Mutating a minibinder against FliE

The target is the flagellar hook-basal body complex protein FliE, from a Gammaproteobacteria bacterium.

Target sequence: MSGDFSIGGVANQLGVQLGEEKDALGDMVKNYDADDPMAAFNLEMEASKYKAEMSMMAALVKDLSDVQQQIIQKV

Starting binder: SSAKSEFNKIIIKIIGVIIDILFKIADSLVDIIIDLIKKLSKDADDDDADDIKDTITTILDIISANIKAMLALLDAIDELADDAEDDD

Predicted structure:
């Protein structure tokens, strides 16, 4: 399996994407303005997006793990 | 298949379970962040707001560490799978 389509490349892209979303949410938290009526709504929306993206990441990582396990069983 | 290949299959299965647990923990931590954001919007006290912000930031760092661990474990699965294939 190693060297086929680069599992490390897929993992790196997923890590970068989640890192960017974590940084964006962290920045919004640090810059939270209680006097802005949209501030809480925007934070809740970004946290929900981060959760959805993490759930998609979890499903992908699980699928990749299952594929590797099935390949070993076949060999 | 070799005894090393069978041992690697067992380790890969265990790693898969650990990955699943780490994602479930991270998912629960994001739910806590959402609840803290709701508390932040209700709390006008500057000291309480700063504590809530710090807690959210700390939890985000914990989630980031869990994601890094999950990706490292996925790389370990690939190495164990490759090592088992070379044994055959």
């Amino acid at each position: 399996m190693s060297g086929d389509f680069s599992i490390g490349g897929v993992a790196n892209q997923l890590g970068v994407q989640l890192g960017e979303e974590k940084d964006a949410l962290g920045d919004m938290v640090k810059n939270y303005d209680a006097d802005d009526p949209m501030a809480a709504f925007n934070l809740e929306m970004e946290a929900s997006k981060y959760k959805a993206e993490m759930s998609m990441m979890a499903a992908l990582v699980k699928d990749l793990s299952d594929v590797q396990q099935q390949i070993i069983q076949k060999v | 298949s070799s005894a090393k290949s069978e041992f690697n299959k067992i380790i890969i299965k265990i790693i898969g379970v650990i990955i699943d647990i780490l994602f479930k923990i991270a998912d629960s931590l994001v739910d806590i962040i959402i609840d803290l954001i709701k508390k932040l919007s209700k709390d006008a006290d500057d000291d309480d707001a700063d504590d809530i912000k710090d807690t959210i930031t700390t939890i985000l760092d914990i989630i980031s560490a869990n994601i890094k661990a999950m990706l490292a474990l996925l790389d370990a699965i690939d190495e164990l799978a490759d090592d088992a294939e070379d044994d055959d």

Every structure here is computed rather than measured, so read each effect on binding as a prediction.

1. The predicted binding call for aspartate 75 to lysine is no change. This position on the binder's second helix makes no lasting contact with the target, whichever charge it carries. The starting design remains the parent, the design on which the next mutant is built.

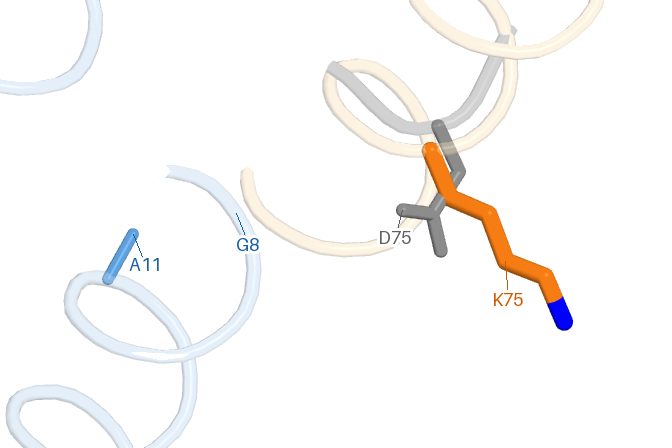
Binder aspartate 75 to lysine near target Gly8 and Ala11, with the old side chain in gray, the new one in orange and target residues in blue. These views use one predicted model apiece and draw its polar contacts as dashes; the discussion ignores those that don't recur across predictions.

2. Judged against the parent, leucine 60 to phenylalanine confers diminished predicted binding. Both side chains lie against target Lys22 and Leu25 from the second helix, so the contacts alone don't explain the drop. The rigid ring may fit this spot less comfortably than leucine does. Leucine stays.

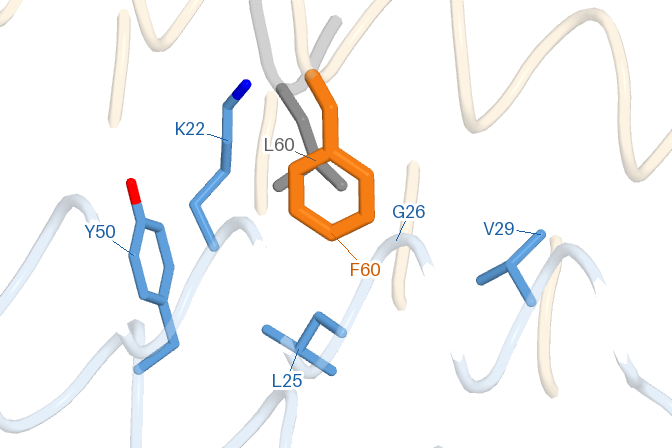
Binder leucine 60 to phenylalanine, with target Lys22, Leu25, Val29 and Tyr50.

3. With leucine 60 to lysine, isoleucine 63 to phenylalanine and leucine 71 to valine applied together, predicted binding is sharply reduced. In the parent, these second-helix residues meet target Lys22 and Leu25, Tyr50, and Ala11 and Met57, respectively. The mutant cannot be placed on the target reliably. Adding charge, adding bulk and shortening a side chain could each disturb this largely hydrophobic face, but their effects can't be separated. All three are dropped.

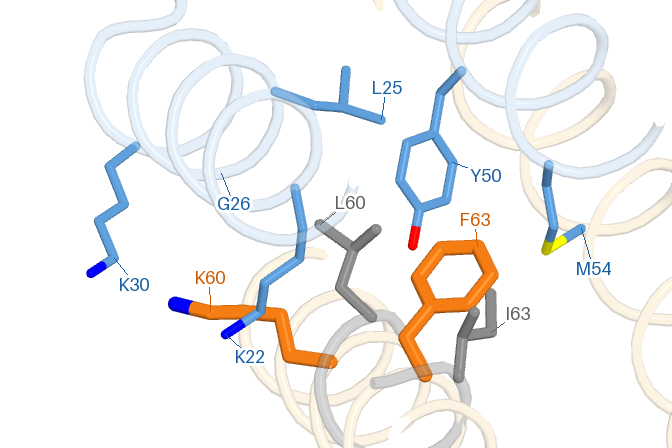
Binder leucine 60 to lysine and isoleucine 63 to phenylalanine, laid onto the parent's pose, with target Lys22, Leu25, Tyr50 and Met54.

4. Taken on its own, phenylalanine 23 to tryptophan appears binding-neutral in the model. Either ring rests on target Ala58 from the binder's first helix, while binder Ile12 loses touch with target Ile72 in the mutant. The site seems to accept a larger aromatic without rewarding it, and phenylalanine stays.

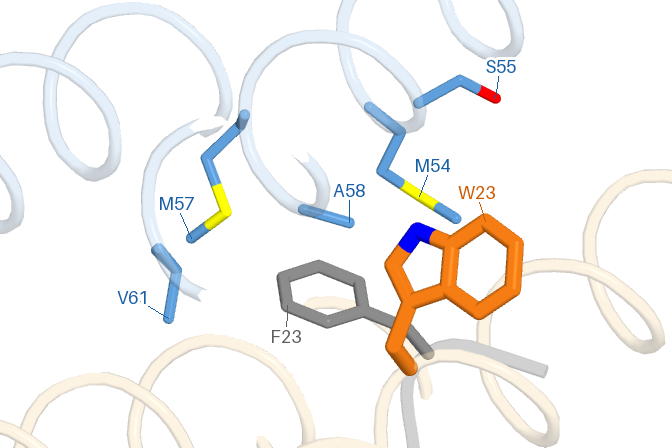
Binder phenylalanine 23 to tryptophan, with target Met54, Ser55, Ala58 and Val61.

5. Predicted binding verdict for lysine 53 to phenylalanine: greatly worsened. The lysine, on the second helix, lies against target Val29 and Tyr32, and the mutant has no dependable bound structure. Lysine can offer its carbon chain to such neighbors while keeping its charged tip in water, which a stiff ring probably cannot imitate. Lysine is retained.

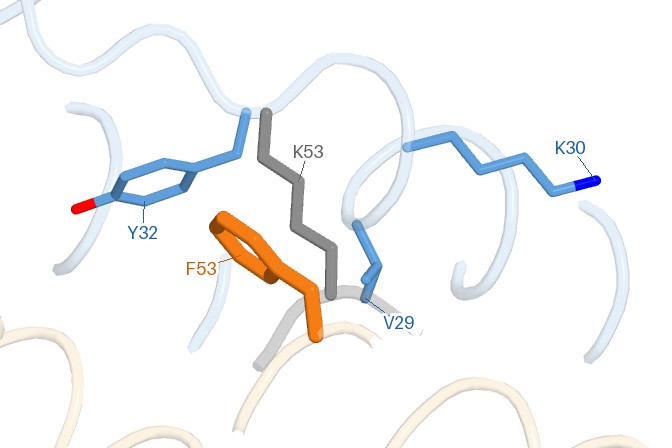
Binder lysine 53 to phenylalanine, with target Val29, Lys30 and Tyr32.

6. The computed call for aspartate 88 to glutamate is no change. The aspartate, at the binder's loose C-terminal end, touches target Val75, and the glutamate doesn't hold that contact. This meeting of chain ends seems to contribute little, and the parent stands.

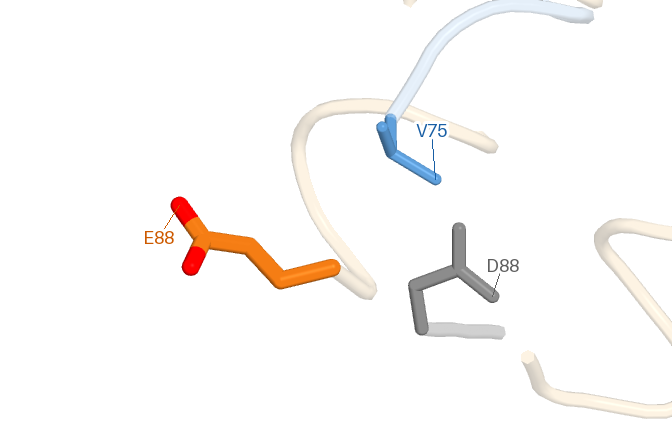
Binder aspartate 88 to glutamate, with target Val75.

7. Against the parent, leucine 40 to histidine confers greatly diminished predicted binding. The leucine reaches from the first helix to Tyr32 in a target loop, and with histidine the model finds no convincing way to dock the binder. A polar ring is plausibly a poor substitute for a greasy side chain against that tyrosine. The mutation is discarded.

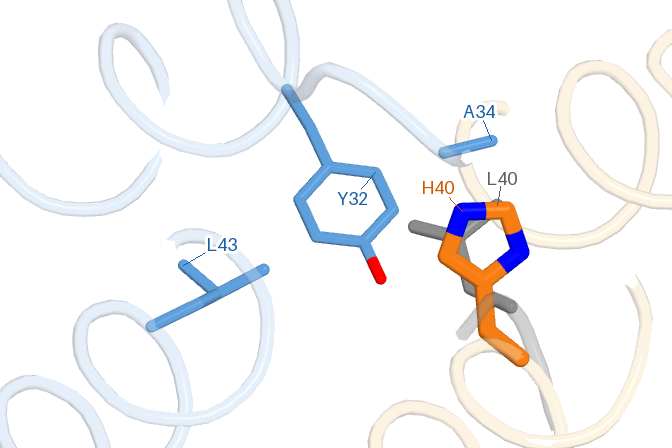
Binder leucine 40 to histidine, with target Tyr32, Ala34 and Leu43.

8. With glutamate 85 to aspartate applied, binding is expected to be maintained. The mutation shortens an acidic side chain late in the second helix, where neither version engages the target consistently. Glutamate stays.

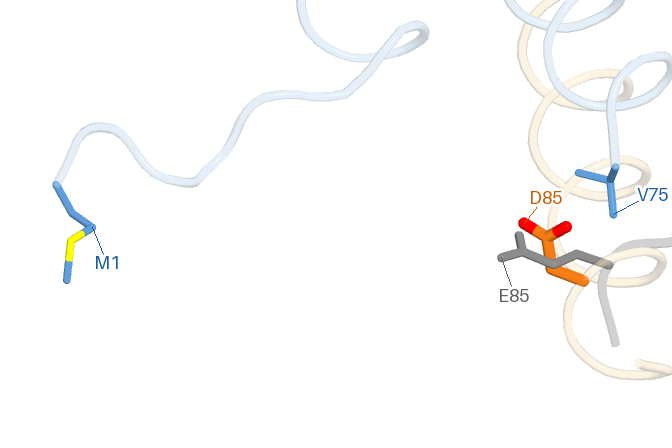
Binder glutamate 85 to aspartate, with target Met1 and Val75.

9. On its own, leucine 80 to valine appears neutral for predicted binding. Neither residue at this second-helix position has a regular partner on the target, so the smaller side chain gives up no interface contact. The starting design is still the parent.

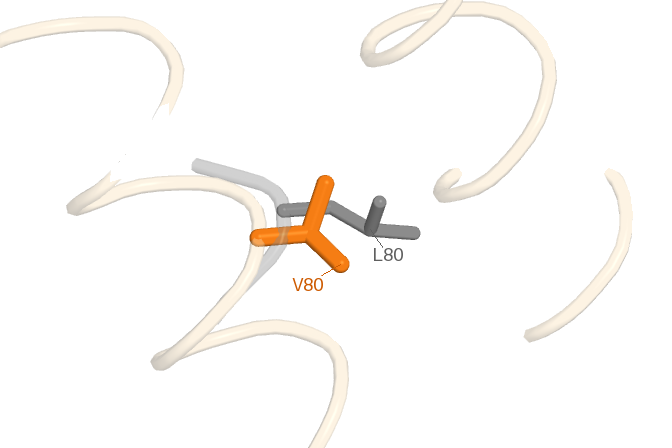
Binder leucine 80 to valine, with no target residue close enough to show.

10. Predicted binding verdict for valine 30 to leucine: improved. From the first helix, both residues sit against target Tyr50, Lys51 and Met54. With the partners unchanged, the likely explanation is that leucine's extra carbon fills the space among them more snugly, and leucine also suits a helix better than valine. This mutant becomes the parent.

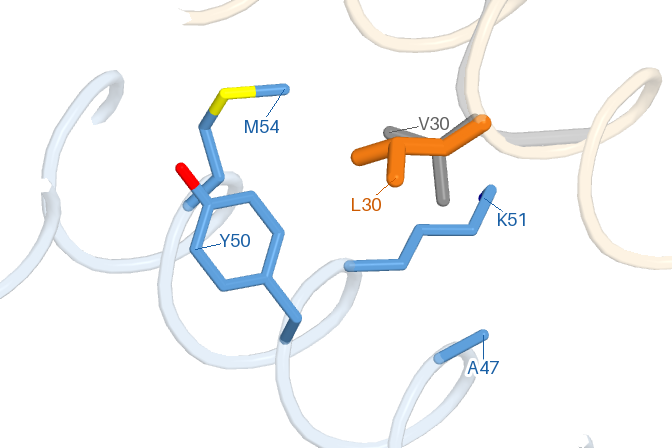
Binder valine 30 to leucine, with target Ala47, Tyr50, Lys51 and Met54.

11. The modeled call for aspartate 88 to histidine is no change. In this parent the terminal aspartate has no persistent target contact, and histidine finds none either. Elsewhere, target Ile72 gains binder Ala84 as a neighbor and loses binder Ile12. The mutation is not kept.

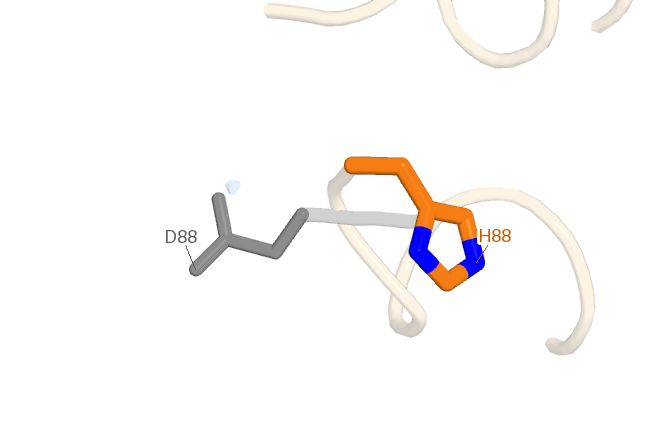
Binder aspartate 88 to histidine, with the old binder laid onto the new pose and no target residue close enough to show.

12. Judged against the parent, glycine 16 to aspartate, serine 41 to glycine and threonine 57 to leucine together confer improved predicted binding. On the first helix, Asp16 hydrogen-bonds to target Ser65 where glycine had no contact, while position 41 only grazes target Tyr32 and Ala40, before and after. On the second helix, the threonine met only target Lys30, whereas Leu57 also covers target Gly26 and Val29. Binder Lys38 gains a salt bridge to target Glu44, and binder Leu74 loses target Ile7. The hydrogen bond and the wider hydrophobic contact are both plausible contributors, but no mutation is tested alone. All three carry forward.

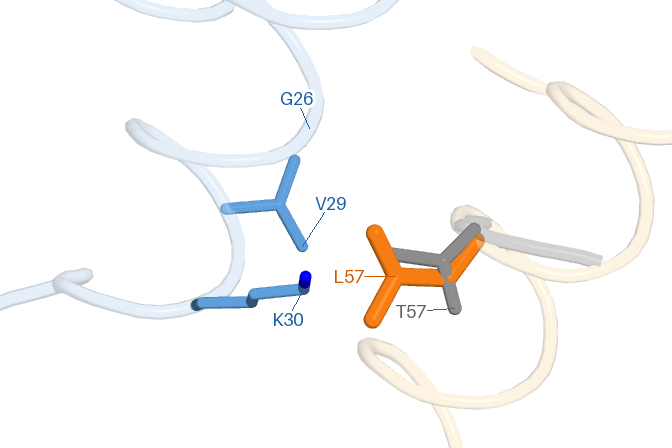
Binder threonine 57 to leucine, with target Gly26, Val29 and Lys30.

13. With alanine 69 to threonine applied, predicted binding is maintained. This second-helix position stays clear of the target with either residue. Binder Leu71, Leu74 and Ile77 lose their contacts with target Met57, Leu64 and Gln68, respectively, at no evident cost. Alanine stays.

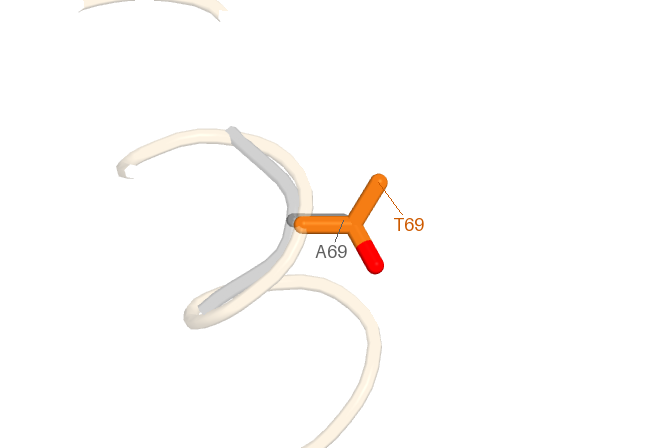
Binder alanine 69 to threonine, with no target residue close enough to show.

14. Tried on the current parent, aspartate 88 to histidine appears binding-neutral in the model. Once more, neither terminal residue settles against the target. Binder Leu71 slips from target Met57 and binder Leu74 from target Leu64, as in mutant 13, which suggests that these contacts come and go easily. The parent is unchanged.

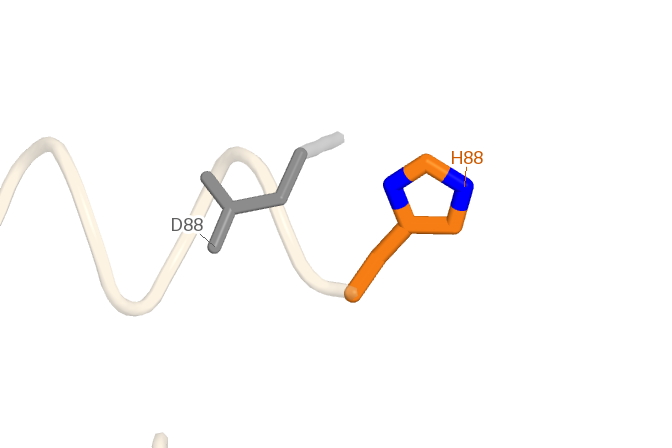
Binder aspartate 88 to histidine, with the old binder laid onto the new pose and no target residue near enough to draw.

15. Predicted binding verdict for isoleucine 63 to valine: improved. In the parent, this second-helix isoleucine only brushes target Tyr50 and Met54, and the valine brushes just Tyr50. Meanwhile binder Leu60 gains a contact with that tyrosine, and binder Ile37 loses one with target Ala40. Trimming the side chain may let the neighboring leucine settle against the ring, so the benefit could be indirect. Valine joins the parent.

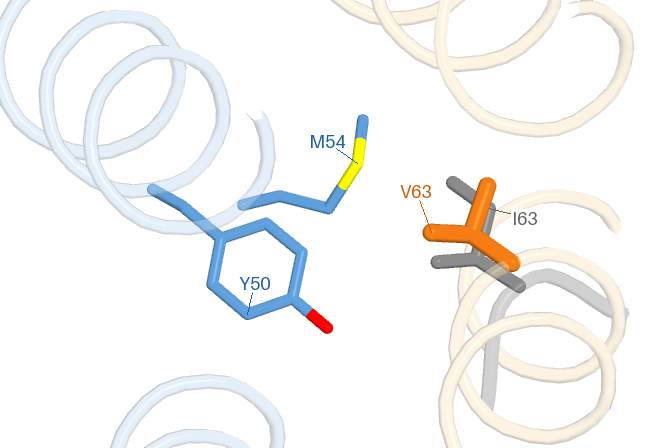
Binder isoleucine 63 to valine, with target Tyr50 and Met54.

16. The predicted call for alanine 81 to valine is a gain. Late in the second helix, the alanine reaches only target Ile72, while valine also meets target Gln68 and Ile71. At the same end of the complex, binder Lys9 picks up target Gln73. The branched side chain probably covers hydrophobic surface that alanine leaves open. This mutant is the new parent.

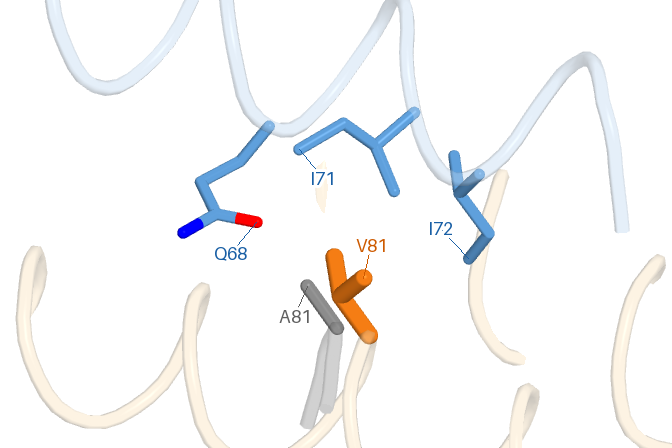
Binder alanine 81 to valine, with target Gln68, Ile71 and Ile72.

17. Against the parent, isoleucine 21 to threonine confers no change in predicted binding. The swap makes a first-helix position smaller and more polar, but neither residue has a stable contact with the target. Isoleucine stays.

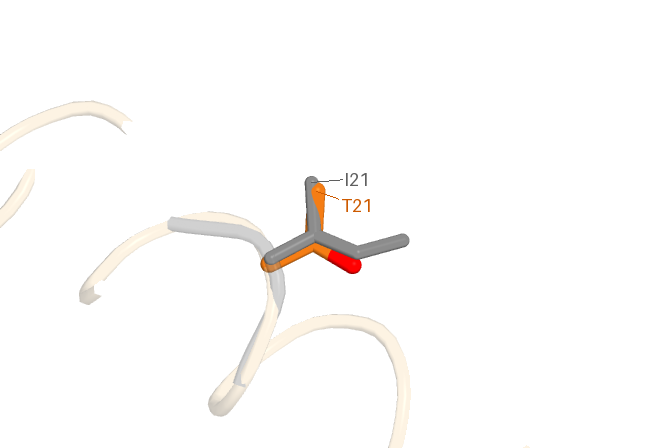
Binder isoleucine 21 to threonine, with no target residue close enough to show.

18. With glutamate 85 to aspartate applied to this parent, binding is expected to be maintained. The glutamate skims target Ile71 and Val75, and the aspartate sits more firmly against Val75. An acidic group has little to offer a valine, which may be why the closer contact brings no benefit. The mutation is left out.

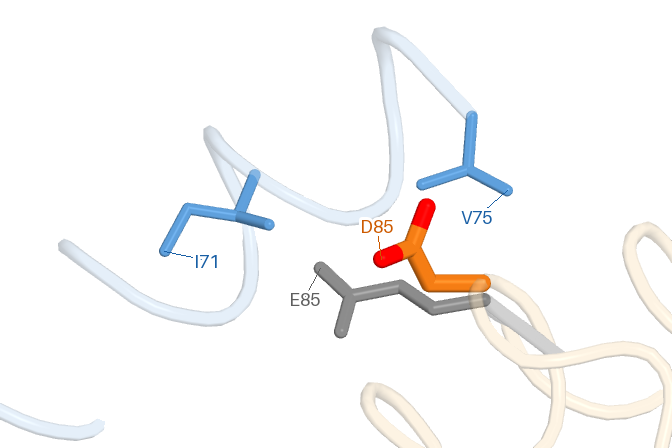
Binder glutamate 85 to aspartate, with target Ile71 and Val75.

The best design overall is mutant 16, which carries Asp16, Leu30, Gly41, Leu57, Val63 and Val81. It is predicted to bind far better than the starting design, and its interface is modeled with confidence.

Final binder: SSAKSEFNKIIIKIIDVIIDILFKIADSLLDIIIDLIKKLGKDADDDDADDIKDTILTILDIVSANIKAMLALLDAIDELVDDAEDDD

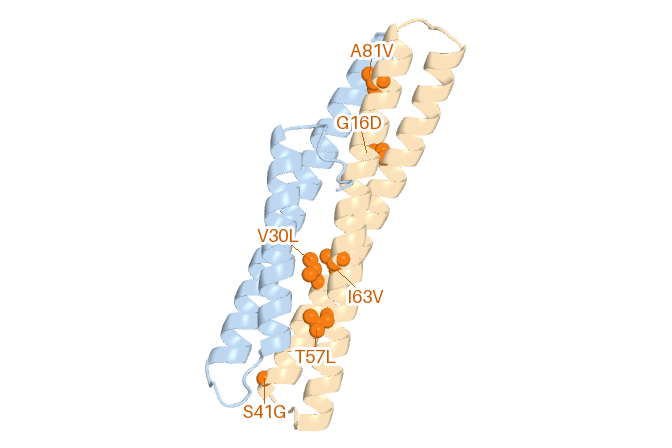
The whole final complex, with the target in pale blue, the binder in pale orange and the side chains that differ from the start as orange spheres.

For this target, the predictions favor a long, mostly hydrophobic face spread across both binder helices. Near its middle, binder Leu30 fits against target Tyr50, Lys51 and Met54, beside an aromatic at binder position 23, where phenylalanine and tryptophan do about equally well. Binder Leu60 and the small Val63 share target Tyr50. Binder Ile67, Leu71 and Leu74 continue the strip past target Leu18, Met57 and Val61, and valine is preferred to alanine at binder position 81, against target Ile71 and Ile72. At the opposite end, the models favor keeping binder Leu40 and Lys53 against target Tyr32.

Polar contacts line this face. Binder Asp27 and Asp31 pair with target Lys51, binder Lys38 with target Glu44 and binder Asp61 with target Lys22, while binder Asp78 hydrogen-bonds to target Gln68. None of these binder residues is tested by mutation. Binder Asp16 reaches target Ser65 and Lys62 in the final model, though it also lies near the like charge of target Asp66. It is favored only as part of a set with Gly41 and Leu57.

The predictions argue most strongly against histidine at binder position 40, phenylalanine at 53 and the combination of Lys60, Phe63 and Val71, and also against phenylalanine at 60. The mutations tried at binder positions 21, 69, 75, 80, 85 and 88 make little difference. What the models reward is modest adjustment of aliphatic side chains that already face the target, with leucine at 30 and valine at 63 and 81.